The target is a putative ABC transporter permease protein of the FecCD family from Pseudomonadota, and the sequence used may represent only one of its domains. The site consists largely of β-strands bearing hydrophobic side chains, together with the N-terminal segment. The partner is a 94-residue minibinder.

Target sequence: MVFKNHGSAVHNGQDCSSGYEFSENLLKNIAIQVKSSNFRKGKDWKAVMGGLPILISIDDEVFLRGVLSGEEKLNKDDVVIADVKLIQTIEQNKIVNNYRAVNVIEHKKSSQICTF

Starting binder sequence: SLPFYLGEEPIYDENGNFIAIEIQPIPEELLEIIEKAGNAESEEDIDRVAREIERRYMRPNRRFLRANGVESDDPREIARWLARLGRVLRRAQQ

At the outset, a long binder loop runs past target Pro53 and Leu55 and forms backbone hydrogen bonds with target Ala9, His11 and Asn93. The binder's first helix meets target Phe3, and its fourth helix covers target Phe22, Ile90 and Ile95. All structures, and all gains, losses and ties described here, are computed estimates rather than measurements. Each round mutates the baseline, the best binder so far, and is compared with it.

Round 1 puts valine in place of Ile21, alanine in place of Pro25, arginine in place of Glu28 and leucine in place of Ile34. Ile21 rests on target Leu55 and pairs with the His11 backbone, Pro25 and Glu28 engage the target around Asn5, and Ile34 grazes target Phe3. Predicted binding is greatly reduced. No reliable complex emerges, and the loss cannot be assigned to one mutation.

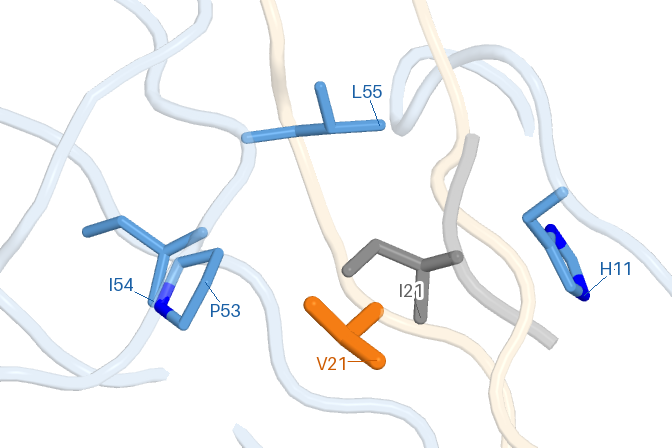
Valine in place of binder Ile21 near target His11, Pro53 and Leu55, with old side chains gray, new ones orange and target residues blue throughout the close-ups. Here and below, any dashes link polar atoms that lie close in one sampled model; some don't hold up in repeat predictions, and the text doesn't count them.

Round 2 tests tyrosine in place of Phe18, methionine in place of Arg66, valine in place of Leu85 and leucine in place of Arg90. On the target, Phe18 contacts Lys46 and Pro53 through Leu55, Arg66 brushes Leu27, Leu85 covers Phe22, Ile90 and Ile95, and Arg90 meets Met1 and Phe3. The variant underperforms in silico. Its placement is uncertain, though a shorter residue 85 may leave the hydrophobic patch underfilled.

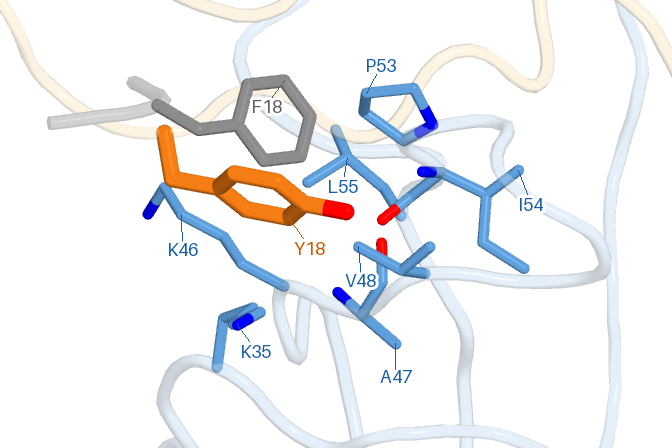
Tyrosine in place of binder Phe18 near target Lys46, Pro53 and Leu55.

Round 3 has arginine in place of Gln24, which skims target Ser8 and Lys94, and glutamine in place of Ile26, which lies against target Asn93 and Ile95. Predicted affinity falls steeply. The model cannot dock the variant with confidence; a polar amide is plausibly a poor partner for target Ile95.

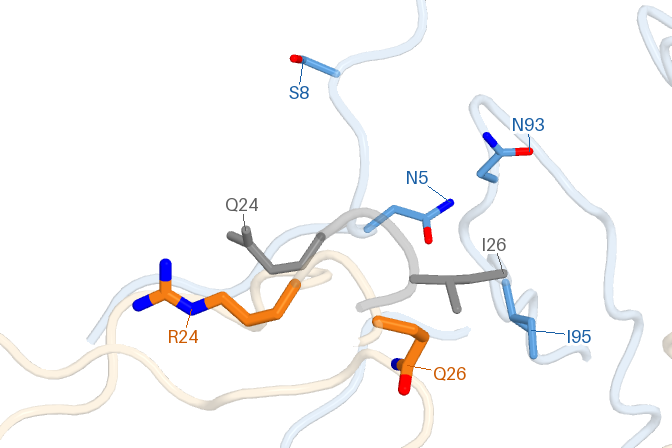
The mutations at binder Gln24 and Ile26, with target Asn5, Ser8, Asn93 and Ile95.

Round 4 pairs aspartate in place of Glu22, which contacts target Ser8 and Val10, with leucine in place of Asn68, which lightly touches target Leu86, Gln88 and Asn97. The result is inferior by the score. No dependable structure is obtained, but leucine cannot hydrogen-bond to the nearby target amides, which may contribute.

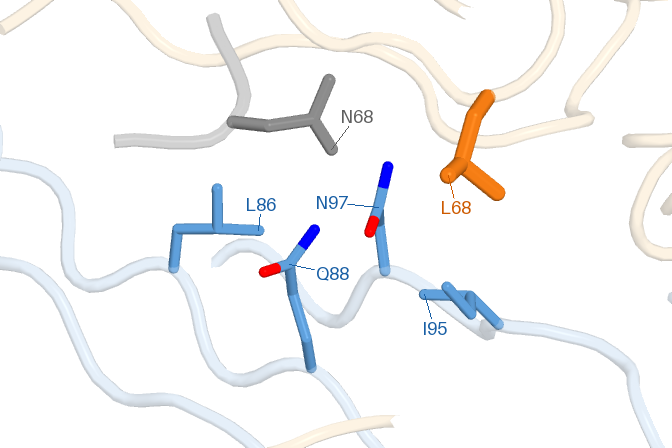
Leucine in place of binder Asn68 near target Leu86, Gln88 and Asn97.

Round 5 tries serine alone in place of Asn68, beside the same target residues. Predicted binding is improved, and this variant becomes the baseline. Ser68 only grazes target Asn25, Leu86 and Gln88. Elsewhere, binder Glu8 gains a hydrogen bond to target Asn97 and binder Ala20 meets target Asn12, while binder Gln93 loses its bond to target Asn93. The benefit may therefore be indirect.

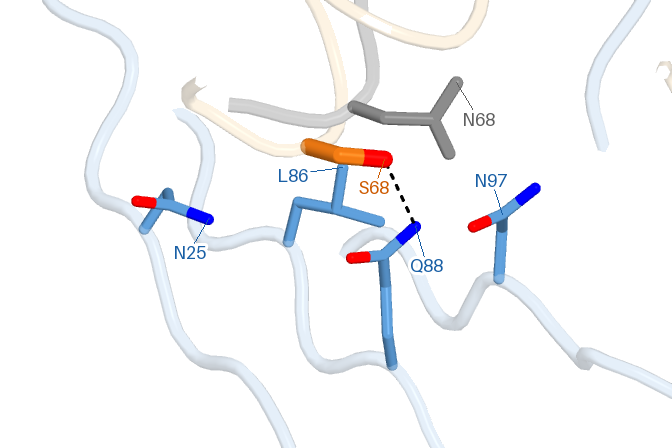
Serine in place of binder Asn68 near target Asn25, Leu86, Gln88 and Asn97.

Round 6 introduces methionine in place of Phe18, the ring beside target Pro53, and alanine in place of Leu89, which contacts target Phe3 and Ile90. Predicted affinity drops sharply. The binding mode is unresolved, but giving up both a rigid ring and a large aliphatic group probably costs hydrophobic burial.

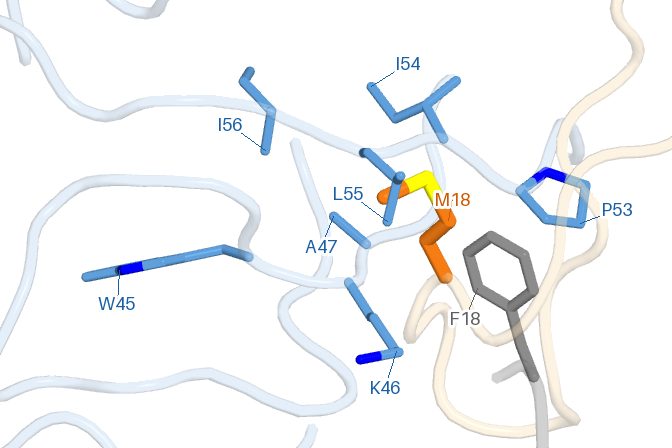
Methionine in place of binder Phe18 near target Lys46, Pro53 and Leu55.

Round 7 combines valine in place of both Ile11 and Ile21, tyrosine in place of Leu31 and leucine in place of Glu35. The isoleucines rest on target Val10 and Leu55, respectively. Leu31 and Glu35 meet target Phe3, and Glu35 also hydrogen-bonds to the target's Met1 backbone. The variant is far inferior by the score. With no credible complex, trimmed loop packing and loss of that bond both remain possible causes.

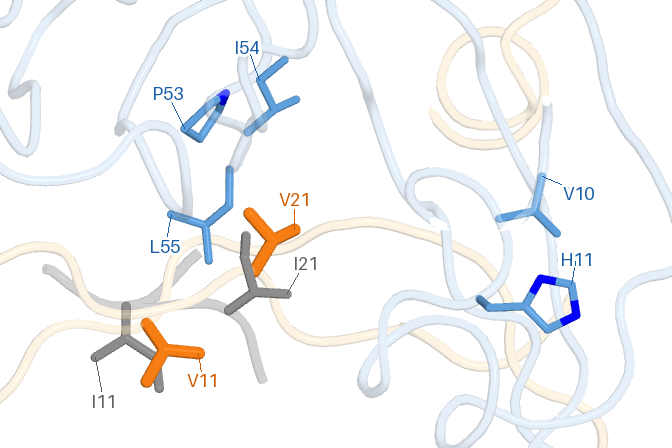
Valine in place of binder Ile11 and Ile21 near target Val10, His11 and Leu55.

Round 8 places tryptophan at Ile19, asparagine at Ile21, leucine at Glu28 and methionine at Glu35. Ile19 brushes target Asn12 and Lys46, Ile21 rests on target Leu55, and the glutamates hydrogen-bond to target Asn5 and Met1. Predicted binding is strongly reduced. Docking is again unreliable; the exchanges may put polar and nonpolar groups against unsuitable partners.

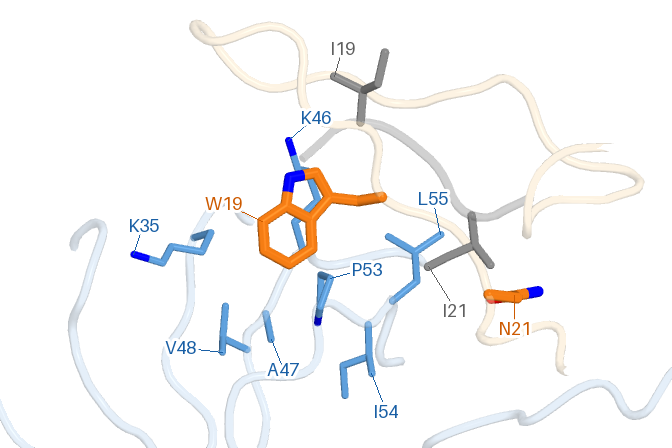
The mutations at binder Ile19 and Ile21, with target Lys46, Pro53 and Leu55.

Round 9 uses methionine in place of Glu35, beside target Met1 and Phe3, and tyrosine in place of Leu85, over target Phe22, Ile90 and Ile95. This pair underperforms badly in silico. No trustworthy arrangement is found. Tyrosine may crowd the patch, although methionine also forfeits a hydrogen bond.

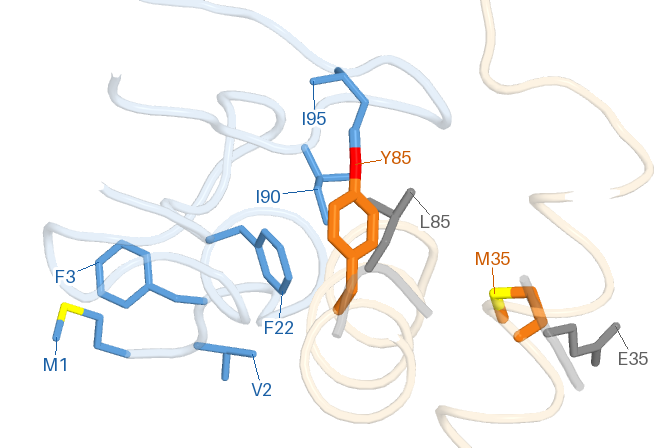
The mutations at binder Glu35 and Leu85, with target Met1, Phe3, Phe22, Ile90 and Ile95.

Round 10 brings alanine in place of Glu22, arginine in place of Glu35, aspartate in place of Phe64 and tyrosine in place of Leu89. The glutamates hydrogen-bond to target Ser8 and Met1, Phe64 has no persistent target contact, and Leu89 meets target Phe3 and Ile90. Predicted affinity falls a long way. The complex is too uncertain to separate these changes in charge and size.

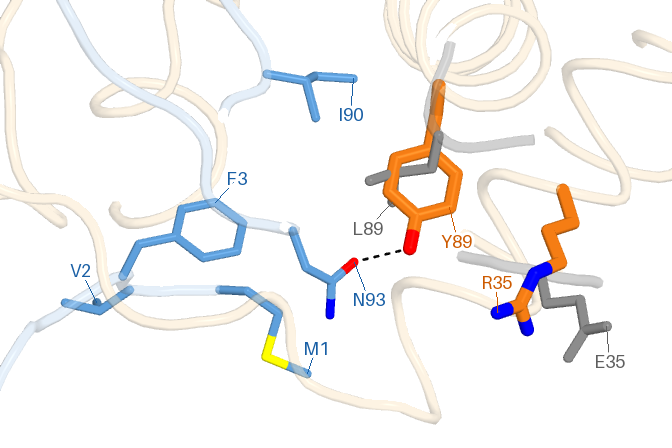
The mutations at binder Glu35 and Leu89, with target Met1, Phe3, Ile90 and Asn93.

Round 11 puts proline in place of Ala20, which contacts target Asn12. Predicted binding is greatly reduced. The binder shifts, with Pro20 on target Ile54 and Leu55, and binder Ile21 and Glu22 forming backbone bonds to target Pro53 and Asn97. Binder Glu8 loses its hold on Asn97. Proline restricts the backbone and seems to redirect the loop, but here the new contacts evidently do not compensate.

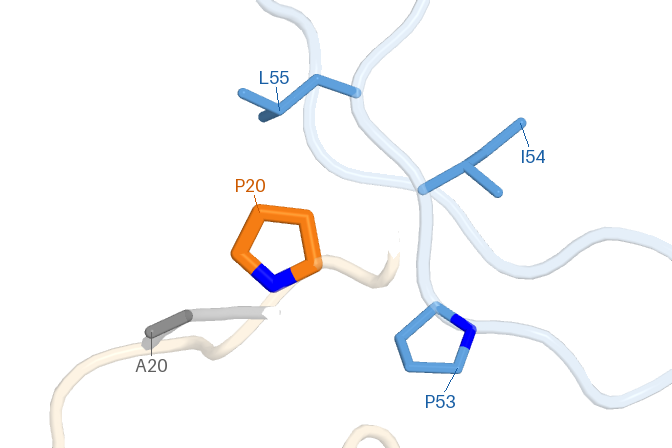
Proline in place of binder Ala20 near target Pro53, Ile54 and Leu55.

Round 12 tests phenylalanine in place of Pro10, which lies on target Pro53, and threonine in place of Glu22, which hydrogen-bonds to target Ser8. By the score, the variant is much inferior. It has no well-defined placement; altered loop shape or shorter reach toward Ser8 could be responsible.

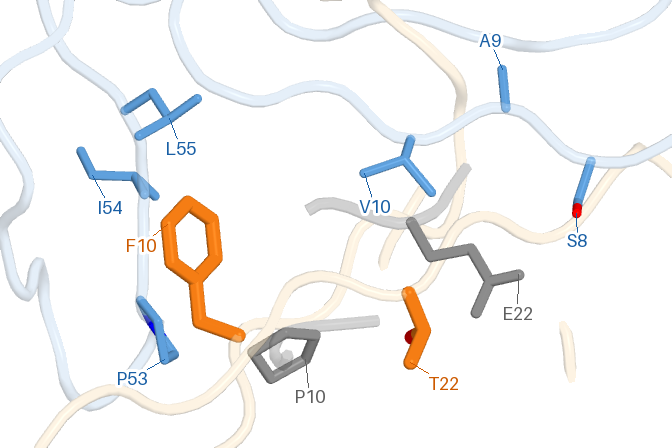
The mutations at binder Pro10 and Glu22, with target Ser8, Val10 and Pro53.

Round 13 has asparagine in place of Gly69, which just reaches target Asn25. Predicted binding is essentially unchanged, and the baseline is kept. Asn69 finds no lasting partner, and the binder loop loses its backbone bonds to target Ala9 and His11. The contacts do not explain why this costs so little.

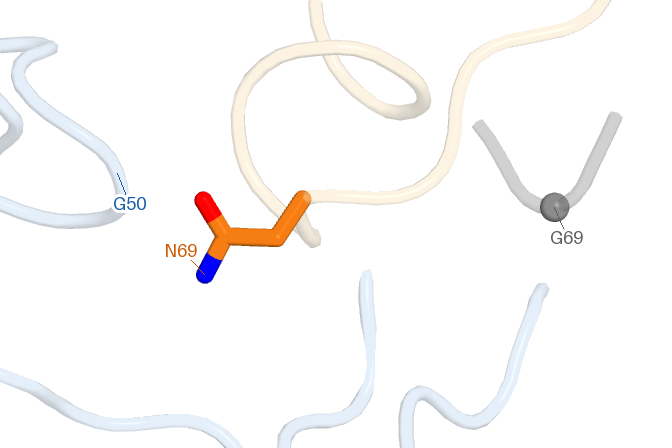
Asparagine in place of binder Gly69 near target Gly50.

Round 14 combines methionine in place of Leu31, which rests on target Phe3, with aspartate in place of Gly86, which grazes the same ring. Predicted affinity falls. The binder moves, neither new residue holds a target contact, and binder Phe18 leaves target Leu55. A charge beside an aromatic surface may be unfavorable, though the mutations are not separated.

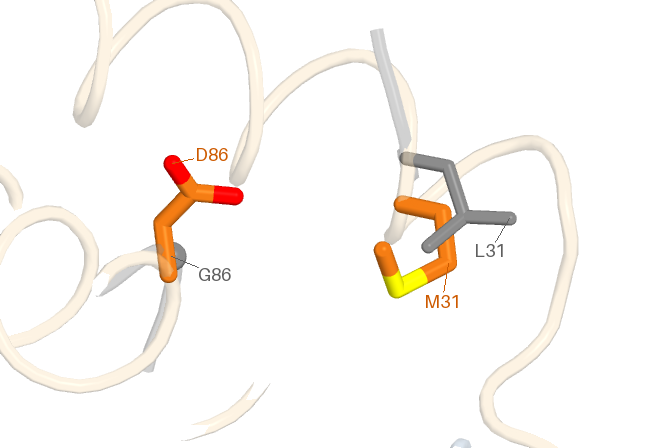
The mutations at binder Leu31 and Gly86, with no target residue close enough to draw.

Round 15 tries phenylalanine in place of Tyr12, which brushes target Pro53, and leucine in place of Val88, which contacts target Tyr20, Phe22 and Ile90. The variant heavily underperforms in silico. No convincing complex forms; one possibility is that leucine is too bulky against the target's rings.

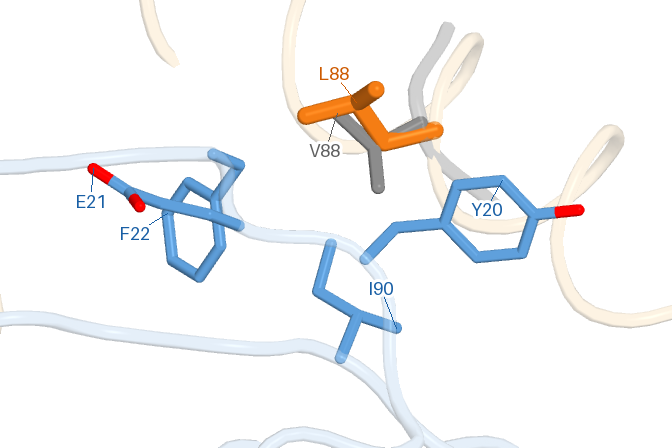
Leucine in place of binder Val88 near target Tyr20, Phe22 and Ile90.

Round 16 tries arginine in place of Gln24, which skims target Ser8, Asn93 and Lys94, and alanine in place of Val88, over target Tyr20, Phe22 and Ile90. Predicted affinity rises, and both mutations enter the baseline. Arg24 remains peripheral, Ala88 keeps contact with both rings, and binder Arg91 now reaches target Tyr20. The smaller side chain may let the helix settle better. Tolerance of Arg24 here also points toward Gln26 as the liability in round 3.

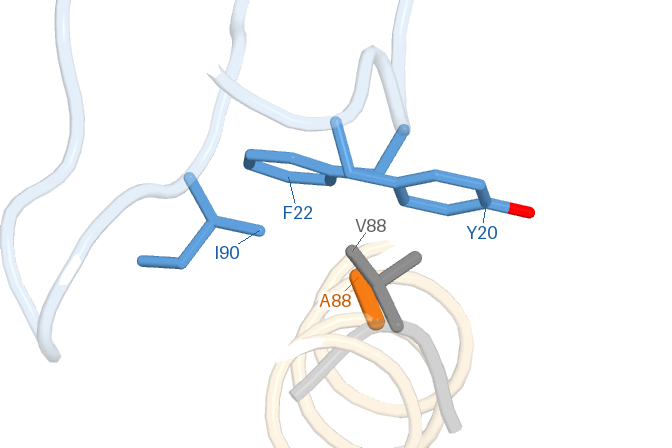
Alanine in place of binder Val88 near target Tyr20, Phe22 and Ile90.

Round 17 introduces phenylalanine in place of Tyr5, proline in place of Ala20, and asparagine in place of both Ser68 and Gly69. Tyr5 has no stable target contact, Ala20 meets target Asn12, the Ser68 backbone bonds to target Gln88, and Gly69 grazes target Leu86. The variant outperforms the baseline in silico and replaces it.

The binder repositions, with Phe5 brushing target Lys35 and Pro20 on target Leu55. The restored Asn68 contacts target Ile95 and hydrogen-bonds to target Asn97, while Asn69 lies on target Leu27 and Leu86. Binder Glu22 and Arg24 pair with the backbone of target Asn97 and Ile95, although binder Phe18 leaves target Ile54 and Leu55. Since neither Pro20 nor Asn69 helps alone on an earlier baseline, and serine previously beats Asn68, the gain probably depends on the combination and its background.

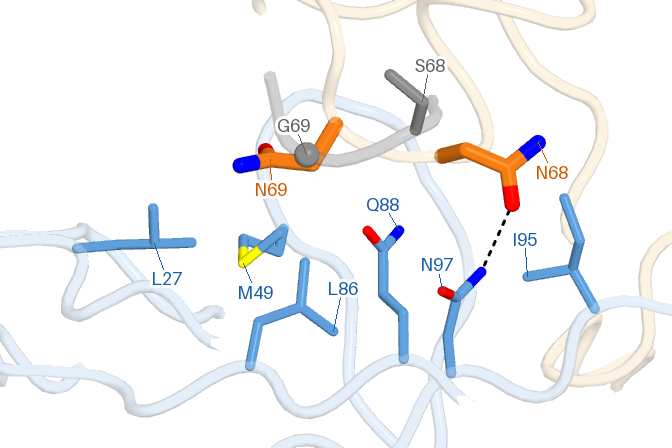
Asparagine in place of binder Ser68 and Gly69 near target Leu27, Leu86, Gln88, Ile95 and Asn97.

Round 18 puts valine back in place of Ala88, which rests on target Phe22. Predicted binding is reduced. Valine also reaches target Tyr20 and Ile90, but the binder shifts and its Arg91 loses Tyr20. This isolated mutation suggests that extra bulk displaces the helix, in keeping with rounds 15 and 16.

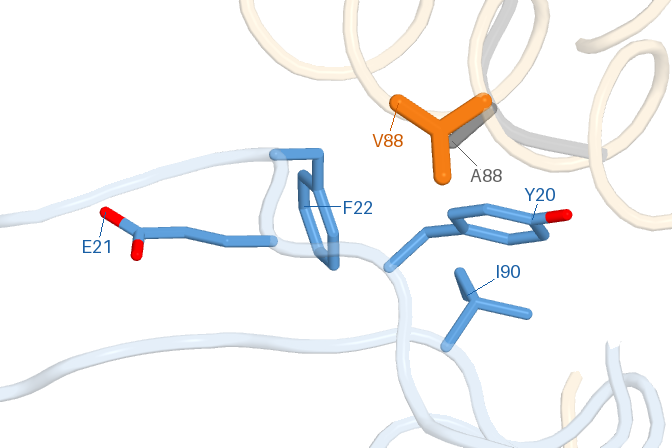
Valine in place of binder Ala88 near target Tyr20, Phe22 and Ile90.

The best design is that of round 17, which is far superior to the start by the score and has a confidently modelled interface. It carries Phe5, Pro20, Arg24, Asn69 and Ala88, with position 68 back at its original asparagine.

Final binder sequence: SLPFFLGEEPIYDENGNFIPIEIRPIPEELLEIIEKAGNAESEEDIDRVAREIERRYMRPNRRFLRANNVESDDPREIARWLARLGRALRRAQQ

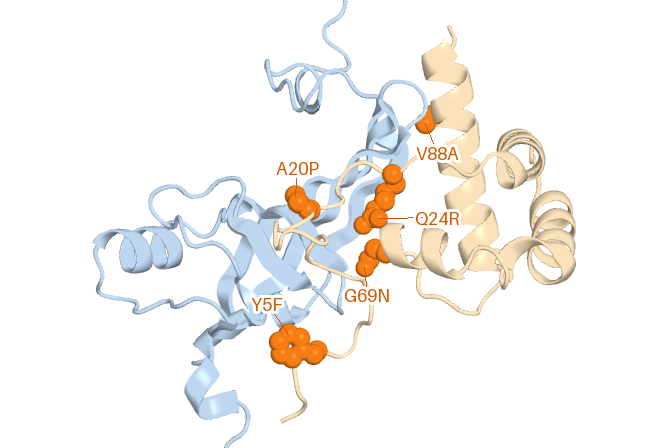
The final complex, with the target pale blue, the binder pale orange and side chains that differ from the start as orange spheres.

The predictions favor a binder that covers the target's hydrophobic strands and pairs with their exposed backbone. Target Phe22, Ile90 and Ile95 take nonpolar side chains, supplied by binder Ile26, Phe64, Trp81, Leu85 and Leu89. Position 88 does best when small, with binder Arg91 lying on target Tyr20. In the binder loop, Phe18 and Pro20 cover target Pro53 and Leu55, while residues 21, 22 and 24 form backbone bonds to target Pro53, Asn97 and Ile95. In this arrangement, binder Asn68 offers a polar partner for target Gln88 and Asn97.

The predictions disfavor added bulk at binder position 88 and Pro20 without its accompanying changes. They also argue against polar residues at 21 or 26, resizing Leu85 or Leu89, and replacing Phe18, although those mutations are tested only in combination with others.